Interviewer: The target is the alpha subunit of transcription initiation factor IIE from Halostagnicola, possibly just one domain of it, and the site is a mostly helical surface.

The target sequence is: MSTASHDRAVPEQAFSGVSELESSKAKLVYLALLVTEEATTTELQRMLDLPKLTLLPILTSLVHQDLAQCTEDGYACQ

The starting binder, a nanobody, is: QVQLQESGGGLVQAGGSLRLSCAASGNIDKILFWGWYRQAPGKEREFVAAIDDDGGTNYADSVKGRFTISRDNAKNTVYLQMNSLKPEDTAVYYCASLDYAYWGQGTQVTVSS

Predicted complex (target, then binder):
């Protein structure tokens, strides 16, 4: 039983997004969102050992590229 | 809703300086983290600088030592002082509220050789 036709094609977008990222830290943040599907800023900081001044700009760039989206409590892969 | 507007862009010779401003208006919640980004034609929008509510900063390697981010909380404004400009700095510059991923409309900076 397939339900995939109306779901977002996140896996294809995710692969393209990773190949387009120029920073090792940006790739790590993106991959962390892929693994967790959704995470708070605090959870991402703890997982990746990154300060907010490094993490937030990366997340904002990922949202701009449609690779992530803001949620009520954090960020989710797209 | 928050609106961000950049200003201060223009044409400048290599080696010159410009100061960009970005003011927030509208129904403003406190902005704790500001950012500047830039986008050259045909390229991805790239990070330039960020500042937190304590005055801590982070810069892209390509601009360290040349650009300085600062803020004036009373005016809900962030600034980018750009010194020793190079033609490679030519881009549209965007400010952002990193708290909510809000973006300004951009201001063009053109550095001629």
């Amino acid at each position: 039983m397939s339900t995939a036709s109306h779901d977002r094609a996140v896996p294809e977008q995710a692969f393209s997004g990773v190949s387009e990222l120029e920073s090792s830290k940006a790739k790590l943040v993106y991959l962390a969102l892929l693994v967790t599907e959704e995470a708070t800023t605090t959870e991402l900081q703890r997982m990746l050992d990154l300060p907010k001044l490094t993490l937030l700009p990366i997340l904002t760039s990922l949202v701009h590229q449609d690779l992530a989206q803001c949620t009520e409590d954090g960020y989710a892969c797209q | 809703q928050v609106q961000l507007q950049e200003s201060g862009g223009g044409l400048v010779q290599a080696g010159g300086s410009l100061r960009l401003s970005c003011a927030a208006s509208g129904n403003i919640d406190k902005i704790l983290f500001w950012g500047w980004y830039r986008q050259a034609p045909g390229k991805e929008r790239e990070f330039v600088a960020a500042i937190d509510d304590d005055g801590g900063t982070n810069y892209a390697d390509s601009v360290k030592g040349r650009f300085t981010i600062s803020r004036d909380n009373a005016k809900n404004t962030v600034y980018l002082q750009m010194n020793s400009l190079k033609p490679e700095d030519t881009a549209v510059y965007y400010c952002a509220s990193l708290d909510y991923a809000y973006w300004g409309q951009g201001t063009q900076v053109t550095v001629s050789s």

How do they meet?

Designer: The structures are models, so every effect on binding is a prediction, not a measurement. Numbering runs sequentially along each chain, with no antibody scheme.

In the binder's CDR loops, Phe33 rests against target Lys52, Leu53 and Leu56, and Leu98 against target Leu56, Pro57 and Thr60. Binder Asp52 and Asn58 meet target Leu53, with Asn58 hydrogen bonding to its backbone. In the framework, Tyr37, Arg45, Phe47 and Trp103 together cover target Pro57, Thr60 and His64.

Interviewer: The first candidate changes binder phenylalanine 33 to glutamine, isoleucine 51 to leucine, asparagine 58 to leucine and tyrosine 100 to isoleucine. How does binding change?

Designer: Predicted binding erodes. Gln33 loses contact with target Leu53, and Leu58 keeps that contact but cannot form the hydrogen bond. Positions 51 and 100 stay marginal, while binder Ala101 gains packing against target Thr60. A looser hold on Leu53 may be responsible, though no mutation is isolated.

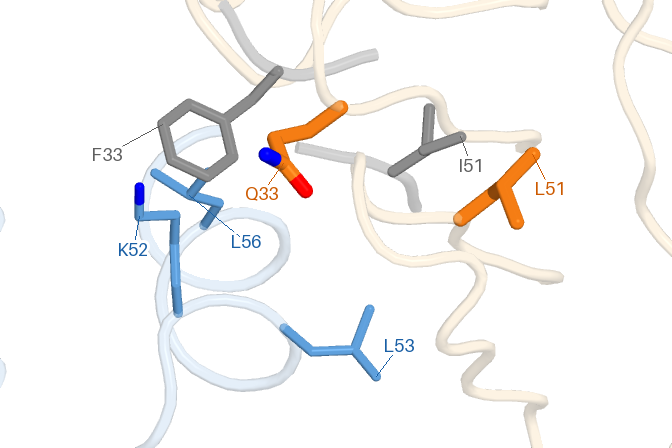
Phenylalanine 33 to glutamine and isoleucine 51 to leucine, with old side chains gray, new ones orange, and target Lys52, Leu53 and Leu56 blue. Only one of the repeated predictions is pictured each time, with dashes for its possible hydrogen bonds; the text counts only contacts that most of the models share.

Interviewer: Would a candidate with phenylalanine 33 to tyrosine, aspartate 52 to glutamine, asparagine 58 to aspartate and aspartate 99 to tyrosine beat the baseline, our best design so far?

Designer: Probably not; it is predicted to fall far short. Three of these positions contact target Leu53 in the baseline, while Asp99 only grazes target Tyr75. The candidate has no reliable bound structure, so I cannot trace the cause.

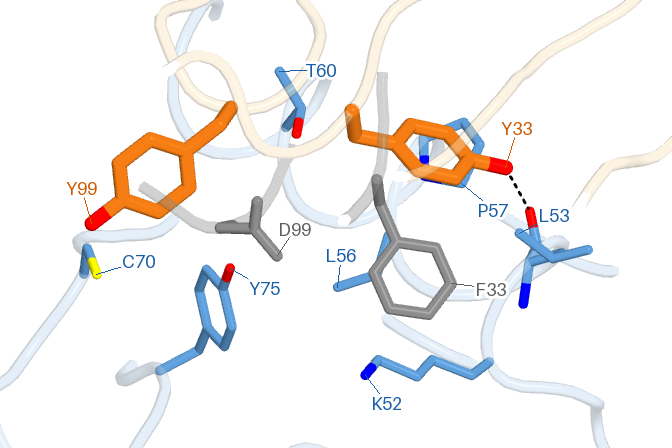
Phenylalanine 33 to tyrosine and aspartate 99 to tyrosine, with target residues including Leu53, Leu56 and Tyr75.

Interviewer: Do alanine 50 to glycine, isoleucine 51 to valine, glycine 56 to aspartate and leucine 98 to tyrosine together gain affinity?

Designer: No, predicted affinity drops sharply, and the binder's placement becomes uncertain. The first three positions only skim the target, whereas Leu98 sits centrally against the helix. Tyrosine may be too bulky there, but the other mutations could contribute.

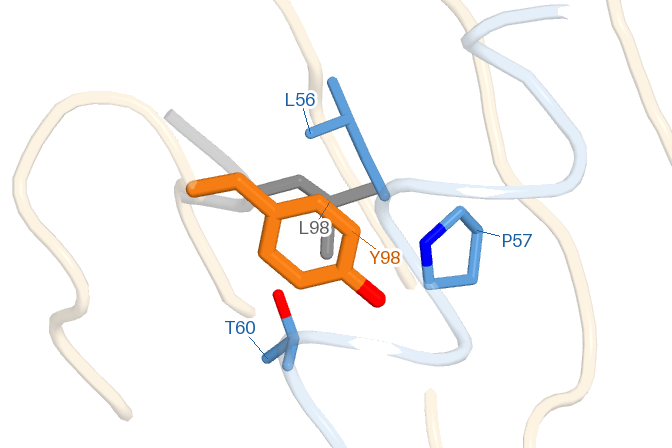
Leucine 98 to tyrosine, overlaid on the earlier pose, with target Leu56, Pro57 and Thr60.

Interviewer: Suppose I claim that phenylalanine 33 to glutamine, leucine 98 to tyrosine, tyrosine 100 to aspartate and alanine 101 to glycine make a better binder. Do you agree?

Designer: I disagree; it is expected to bind far worse, and no convincing complex emerges. Positions 100 and 101 are peripheral, but Phe33 and Leu98 both cover target Leu56. Replacing both plausibly disrupts the hydrophobic center of the interface.

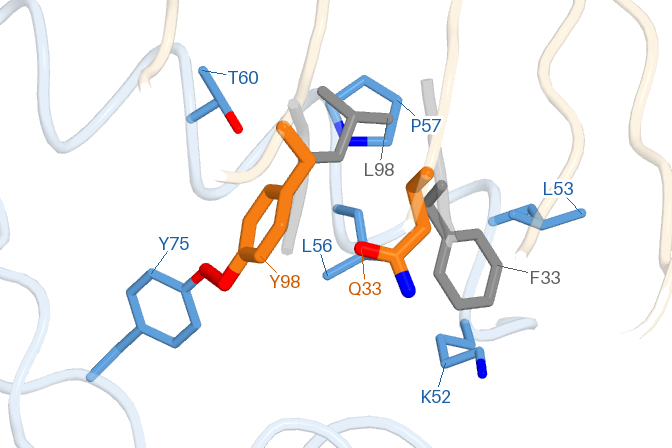
Leucine 98 to tyrosine and phenylalanine 33 to glutamine, with target residues including Leu53, Leu56 and Thr60.

Interviewer: Does isoleucine 51 to methionine alone weaken or strengthen the grip?

Designer: It strengthens the predicted grip, and Met51 joins the baseline. Both the branched isoleucine and the more flexible methionine only brush target Leu53 from CDR2, so the contacts do not explain the gain.

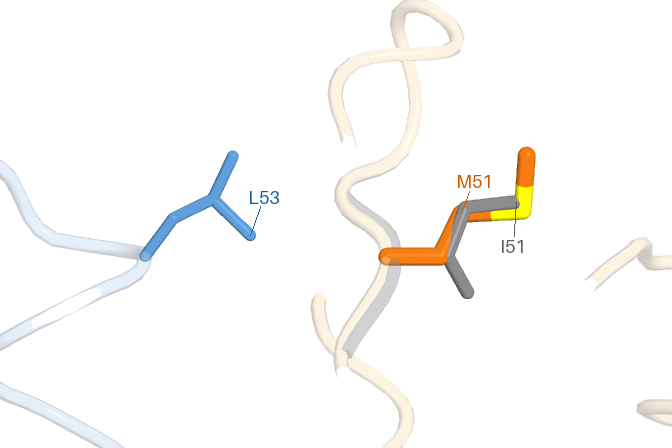
Isoleucine 51 to methionine, the old binder overlaid on the new pose, with target Leu53.

Interviewer: What happens with phenylalanine 33 to tyrosine, methionine 51 to glycine, glycine 56 to histidine and leucine 98 to valine?

Designer: Modelled binding erodes severely, leaving no trustworthy pose. The candidate alters two residues that cover target Leu56 and two on the fringe of target Leu53, including the newly adopted methionine. Their effects cannot be separated here.

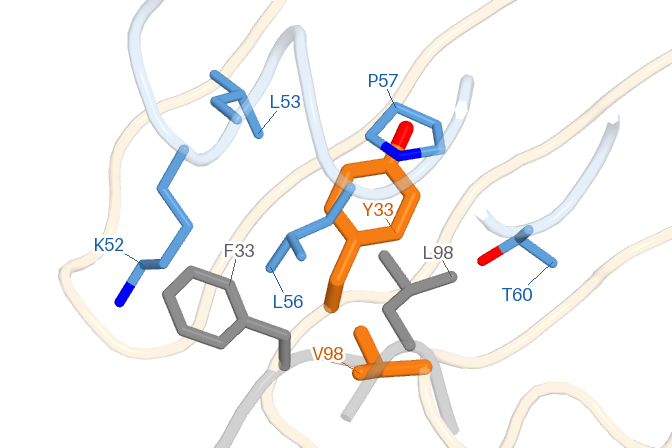
Leucine 98 to valine and phenylalanine 33 to tyrosine, with target Lys52, Leu53, Leu56, Pro57 and Thr60.

Interviewer: If leucine 98 to serine were built alone, would it beat the baseline?

Designer: Probably not; the prediction is far worse, with no dependable binding position. Leucine lies against target Leu56, Pro57 and Thr60, and a small polar serine probably cannot cover that largely nonpolar patch.

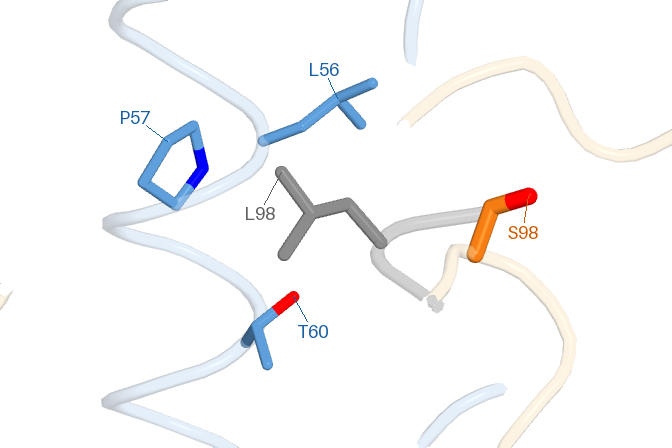
Leucine 98 to serine, overlaid on the earlier pose, with target Leu56, Pro57 and Thr60.

Interviewer: Is leucine 98 to tryptophan a gain-of-affinity mutation?

Designer: No, it greatly reduces computed affinity, and the complex is again uncertain. Tryptophan offers plenty of nonpolar surface to the same patch, so hydrophobicity alone seems insufficient. I infer that size and shape matter too.

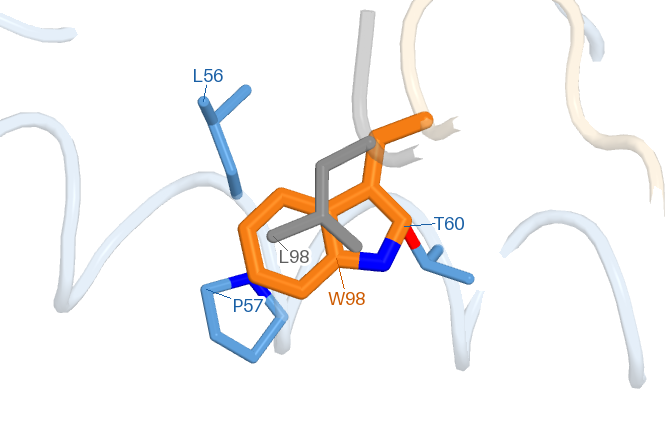
Leucine 98 to tryptophan, with target Leu56, Pro57 and Thr60.

Interviewer: Phenylalanine 33 to isoleucine makes a better binder: agree or disagree?

Designer: Disagree; predicted binding is far worse. The phenylalanine ring in CDR1 spans target Lys52, Leu53 and Leu56, while the isoleucine candidate cannot be placed reliably. A branched side chain may be a poor substitute for a flat ring here.

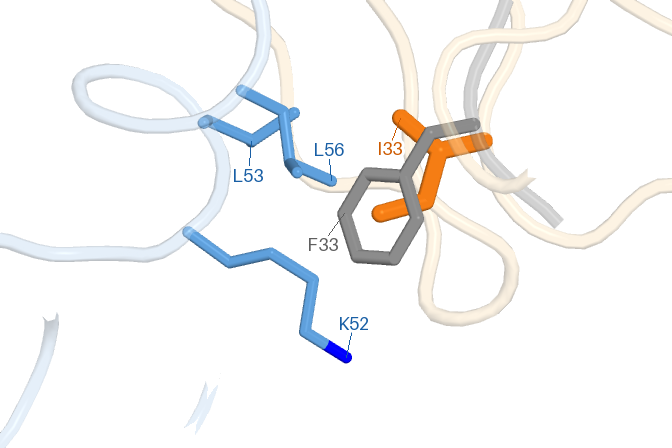
Phenylalanine 33 to isoleucine, with target Lys52, Leu53 and Leu56.

Interviewer: Does glycine 56 to aspartate loosen or tighten the hold?

Designer: It loosens it in the model. This CDR2 position hardly reaches target Leu53 before or after. Aspartate adds charge and restricts the backbone, but the contacts reveal no cause for the loss.

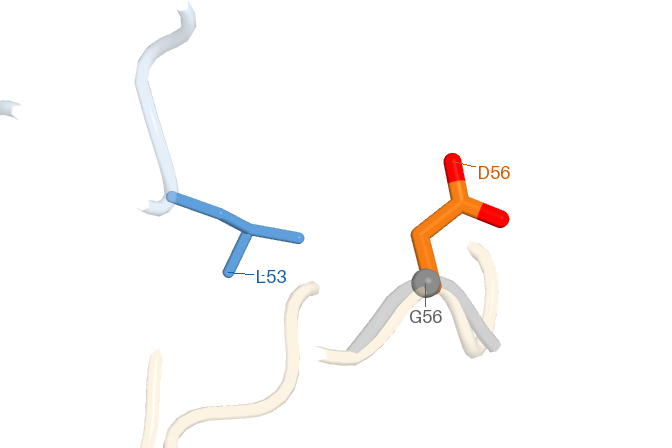
Glycine 56 to aspartate, with target Leu53.

Interviewer: How does phenylalanine 33 to tyrosine, by itself, change binding?

Designer: It boosts predicted binding, so Tyr33 joins Met51 in the baseline. Tyrosine keeps the ring and the packing against target Lys52, Leu53 and Leu56, although no new contact accounts for the improvement. This mutation also appears in two much poorer combinations, which shows how a group can hide a useful change.

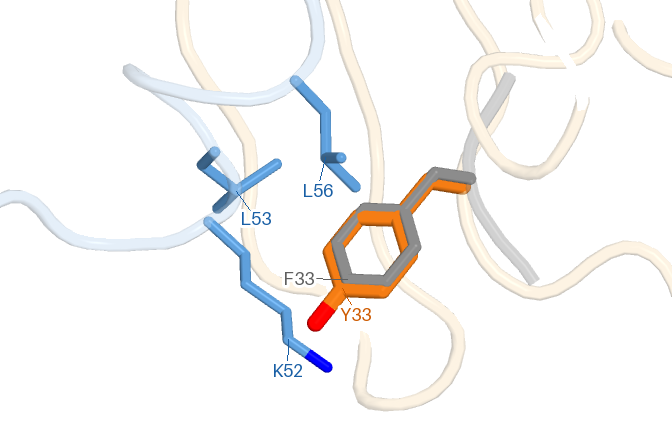
Phenylalanine 33 to tyrosine, with target Lys52, Leu53 and Leu56.

Interviewer: Would tyrosine 33 to histidine, glycine 56 to asparagine, tyrosine 100 to arginine and alanine 101 to proline together beat that baseline?

Designer: Most likely, yes; the prediction improves, and all four are carried forward. The smaller His33 ring retains only target Leu56, Asn56 stays marginal, and Arg100 has no stable contact where tyrosine grazes target Cys70. Pro101 meets target Thr60 and Cys70, where the baseline's alanine meets Thr60 and Val63. Proline might stiffen CDR3 helpfully, but no single mutation can take the credit.

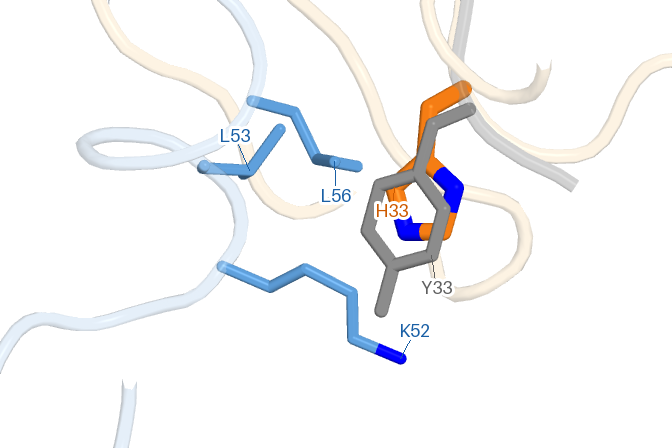
Tyrosine 33 to histidine, with target Lys52, Leu53 and Leu56.

Interviewer: Is there an affinity gain from aspartate 52 to proline, asparagine 58 to histidine, aspartate 99 to serine and proline 101 to arginine?

Designer: No, expected affinity falls steeply, with no credible pose to inspect. The candidate replaces two partners of target Leu53, the proline against target Thr60 and Cys70, and the peripheral Asp99. Adding one proline and removing another could also reshape both loops.

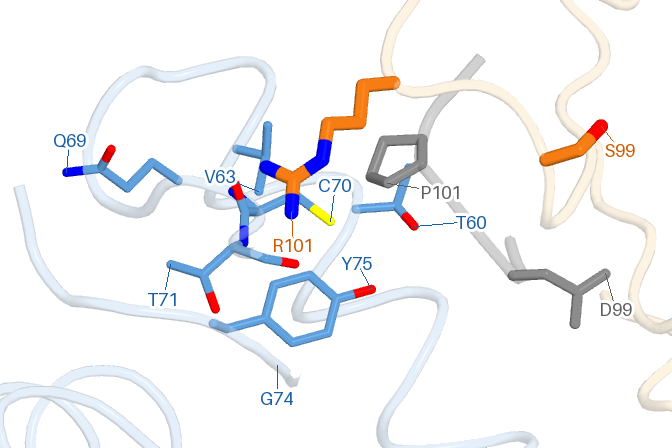
Proline 101 to arginine and aspartate 99 to serine, overlaid on the earlier pose, with target residues including Thr60, Cys70 and Tyr75.

Interviewer: My claim is that asparagine 58 to isoleucine improves on the baseline. Do you agree?

Designer: I disagree; they are predicted to be about equal, so Asn58 stays. Isoleucine exchanges the hydrogen bond to the backbone of target Leu53 for packing against that residue. The nonpolar contact may compensate for the lost bond.

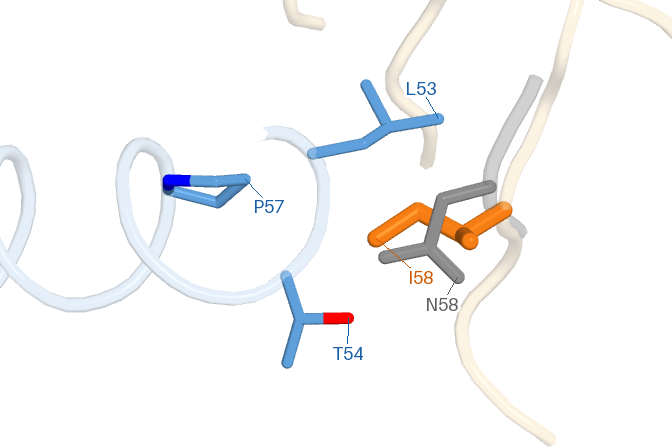
Asparagine 58 to isoleucine, with target Leu53, Thr54 and Pro57.

Interviewer: Does proline 101 to isoleucine weaken or strengthen the grip?

Designer: Neither; the modelled grip is essentially unchanged, and Pro101 stays. Isoleucine keeps target Thr60 and Cys70 and adds Val63. Elsewhere, binder Asp61 gains a backbone hydrogen bond with target Glu22, but their negative charges also come close. These effects may cancel, and proline's rigidity appears dispensable.

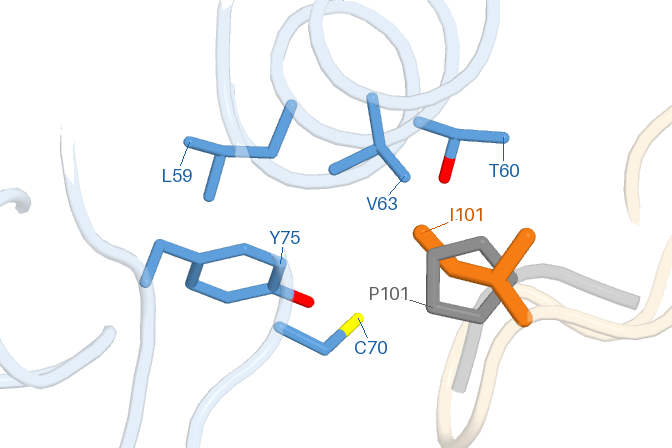
Proline 101 to isoleucine, with target residues including Thr60, Val63 and Cys70.

Interviewer: What does leucine 98 to valine do on its own?

Designer: It erodes predicted binding badly, and the binder has no well-defined placement. Valine is one carbon shorter and branches nearer the backbone, so it may not reach across target Leu56, Pro57 and Thr60 as leucine does.

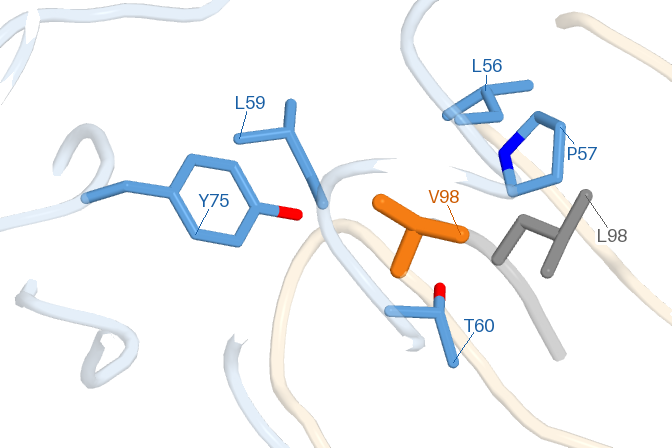
Leucine 98 to valine, with target residues including Leu56, Pro57 and Thr60.

Interviewer: Would a candidate with aspartate 52 to isoleucine outdo the baseline?

Designer: Probably not; it is computed to fall short. Ile52 keeps target Leu53 and adds target Lys52, which also forms a salt bridge with binder Asp53. However, binder Asn58 loses its hydrogen bond to the target backbone. That may contribute, although isoleucine at 58 manages without the bond, so the explanation is incomplete.

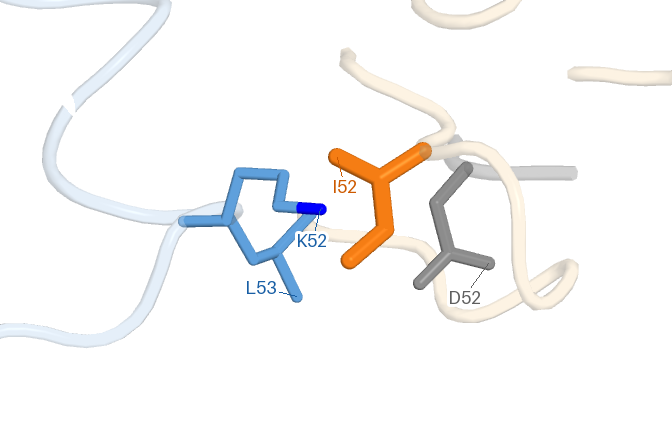
Aspartate 52 to isoleucine, with target Lys52 and Leu53.

Interviewer: Does threonine 57 to aspartate raise affinity?

Designer: No, predicted affinity is about the same, and threonine stays. Either residue makes only glancing contact with target Leu53. Binder Asp61 again approaches the like-charged target Glu22, with no evident net cost.

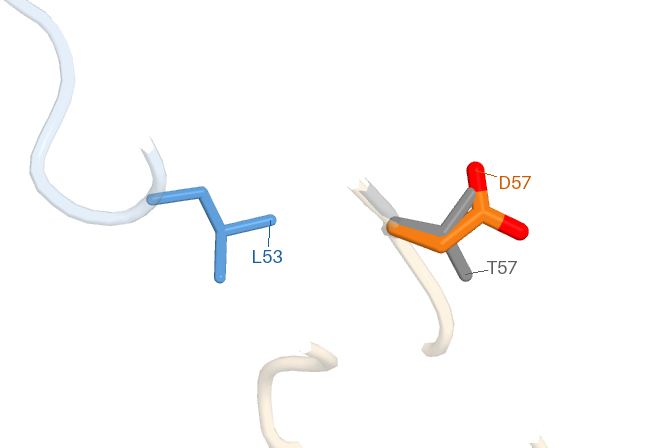
Threonine 57 to aspartate, with target Leu53.

Interviewer: Asparagine 56 to aspartate gives a better binder: agree or disagree?

Designer: Disagree; the prediction is about equal, and Asn56 stays. Both similarly shaped residues just skim target Leu53. Negative charge alone therefore seems an unlikely reason for the earlier loss when aspartate replaces glycine, though the baselines differ.

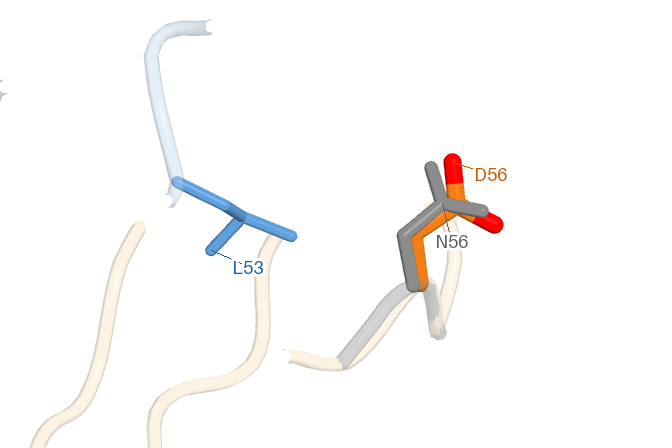
Asparagine 56 to aspartate, with target Leu53.

Interviewer: Which design is best overall?

Designer: The one carrying His33, Met51, Asn56, Arg100 and Pro101. It is predicted to bind far better than the start, with a confidently modelled interface.

Its sequence is: QVQLQESGGGLVQAGGSLRLSCAASGNIDKILHWGWYRQAPGKEREFVAAMDDDGNTNYADSVKGRFTISRDNAKNTVYLQMNSLKPEDTAVYYCASLDRPYWGQGTQVTVSS

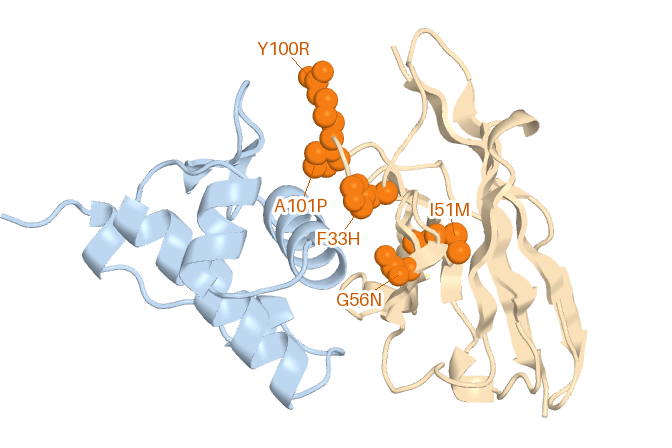
The whole final complex, target pale blue and binder pale orange, with side chains that differ from the start as orange spheres.

Interviewer: What does this target want from a binder?

Designer: The predictions favor leucine at binder position 98, against target Leu56, Pro57 and Thr60. They favor a flat ring at 33 against target Leu56: tyrosine beats phenylalanine, and histidine serves within a combination. Methionine is preferred to isoleucine at 51, for reasons the contacts leave open.

Around target Leu53, they favor aspartate over isoleucine at binder position 52, while 58 accepts either hydrogen-bonding asparagine or nonpolar isoleucine. Position 101 accepts proline or isoleucine against target Thr60 and Cys70.

The framework carries the rest, although no candidate varies it. Binder Tyr37 hydrogen bonds to the backbone of target Pro57, binder Phe47 lies against that proline, and binder Arg45 and Trp103 meet target His64.

The predictions argue most strongly against serine, valine or tryptophan at 98 and isoleucine at 33. They also discourage adding contacts for their own sake, and favor preserving the close fit of a leucine and a ring against the target's helix.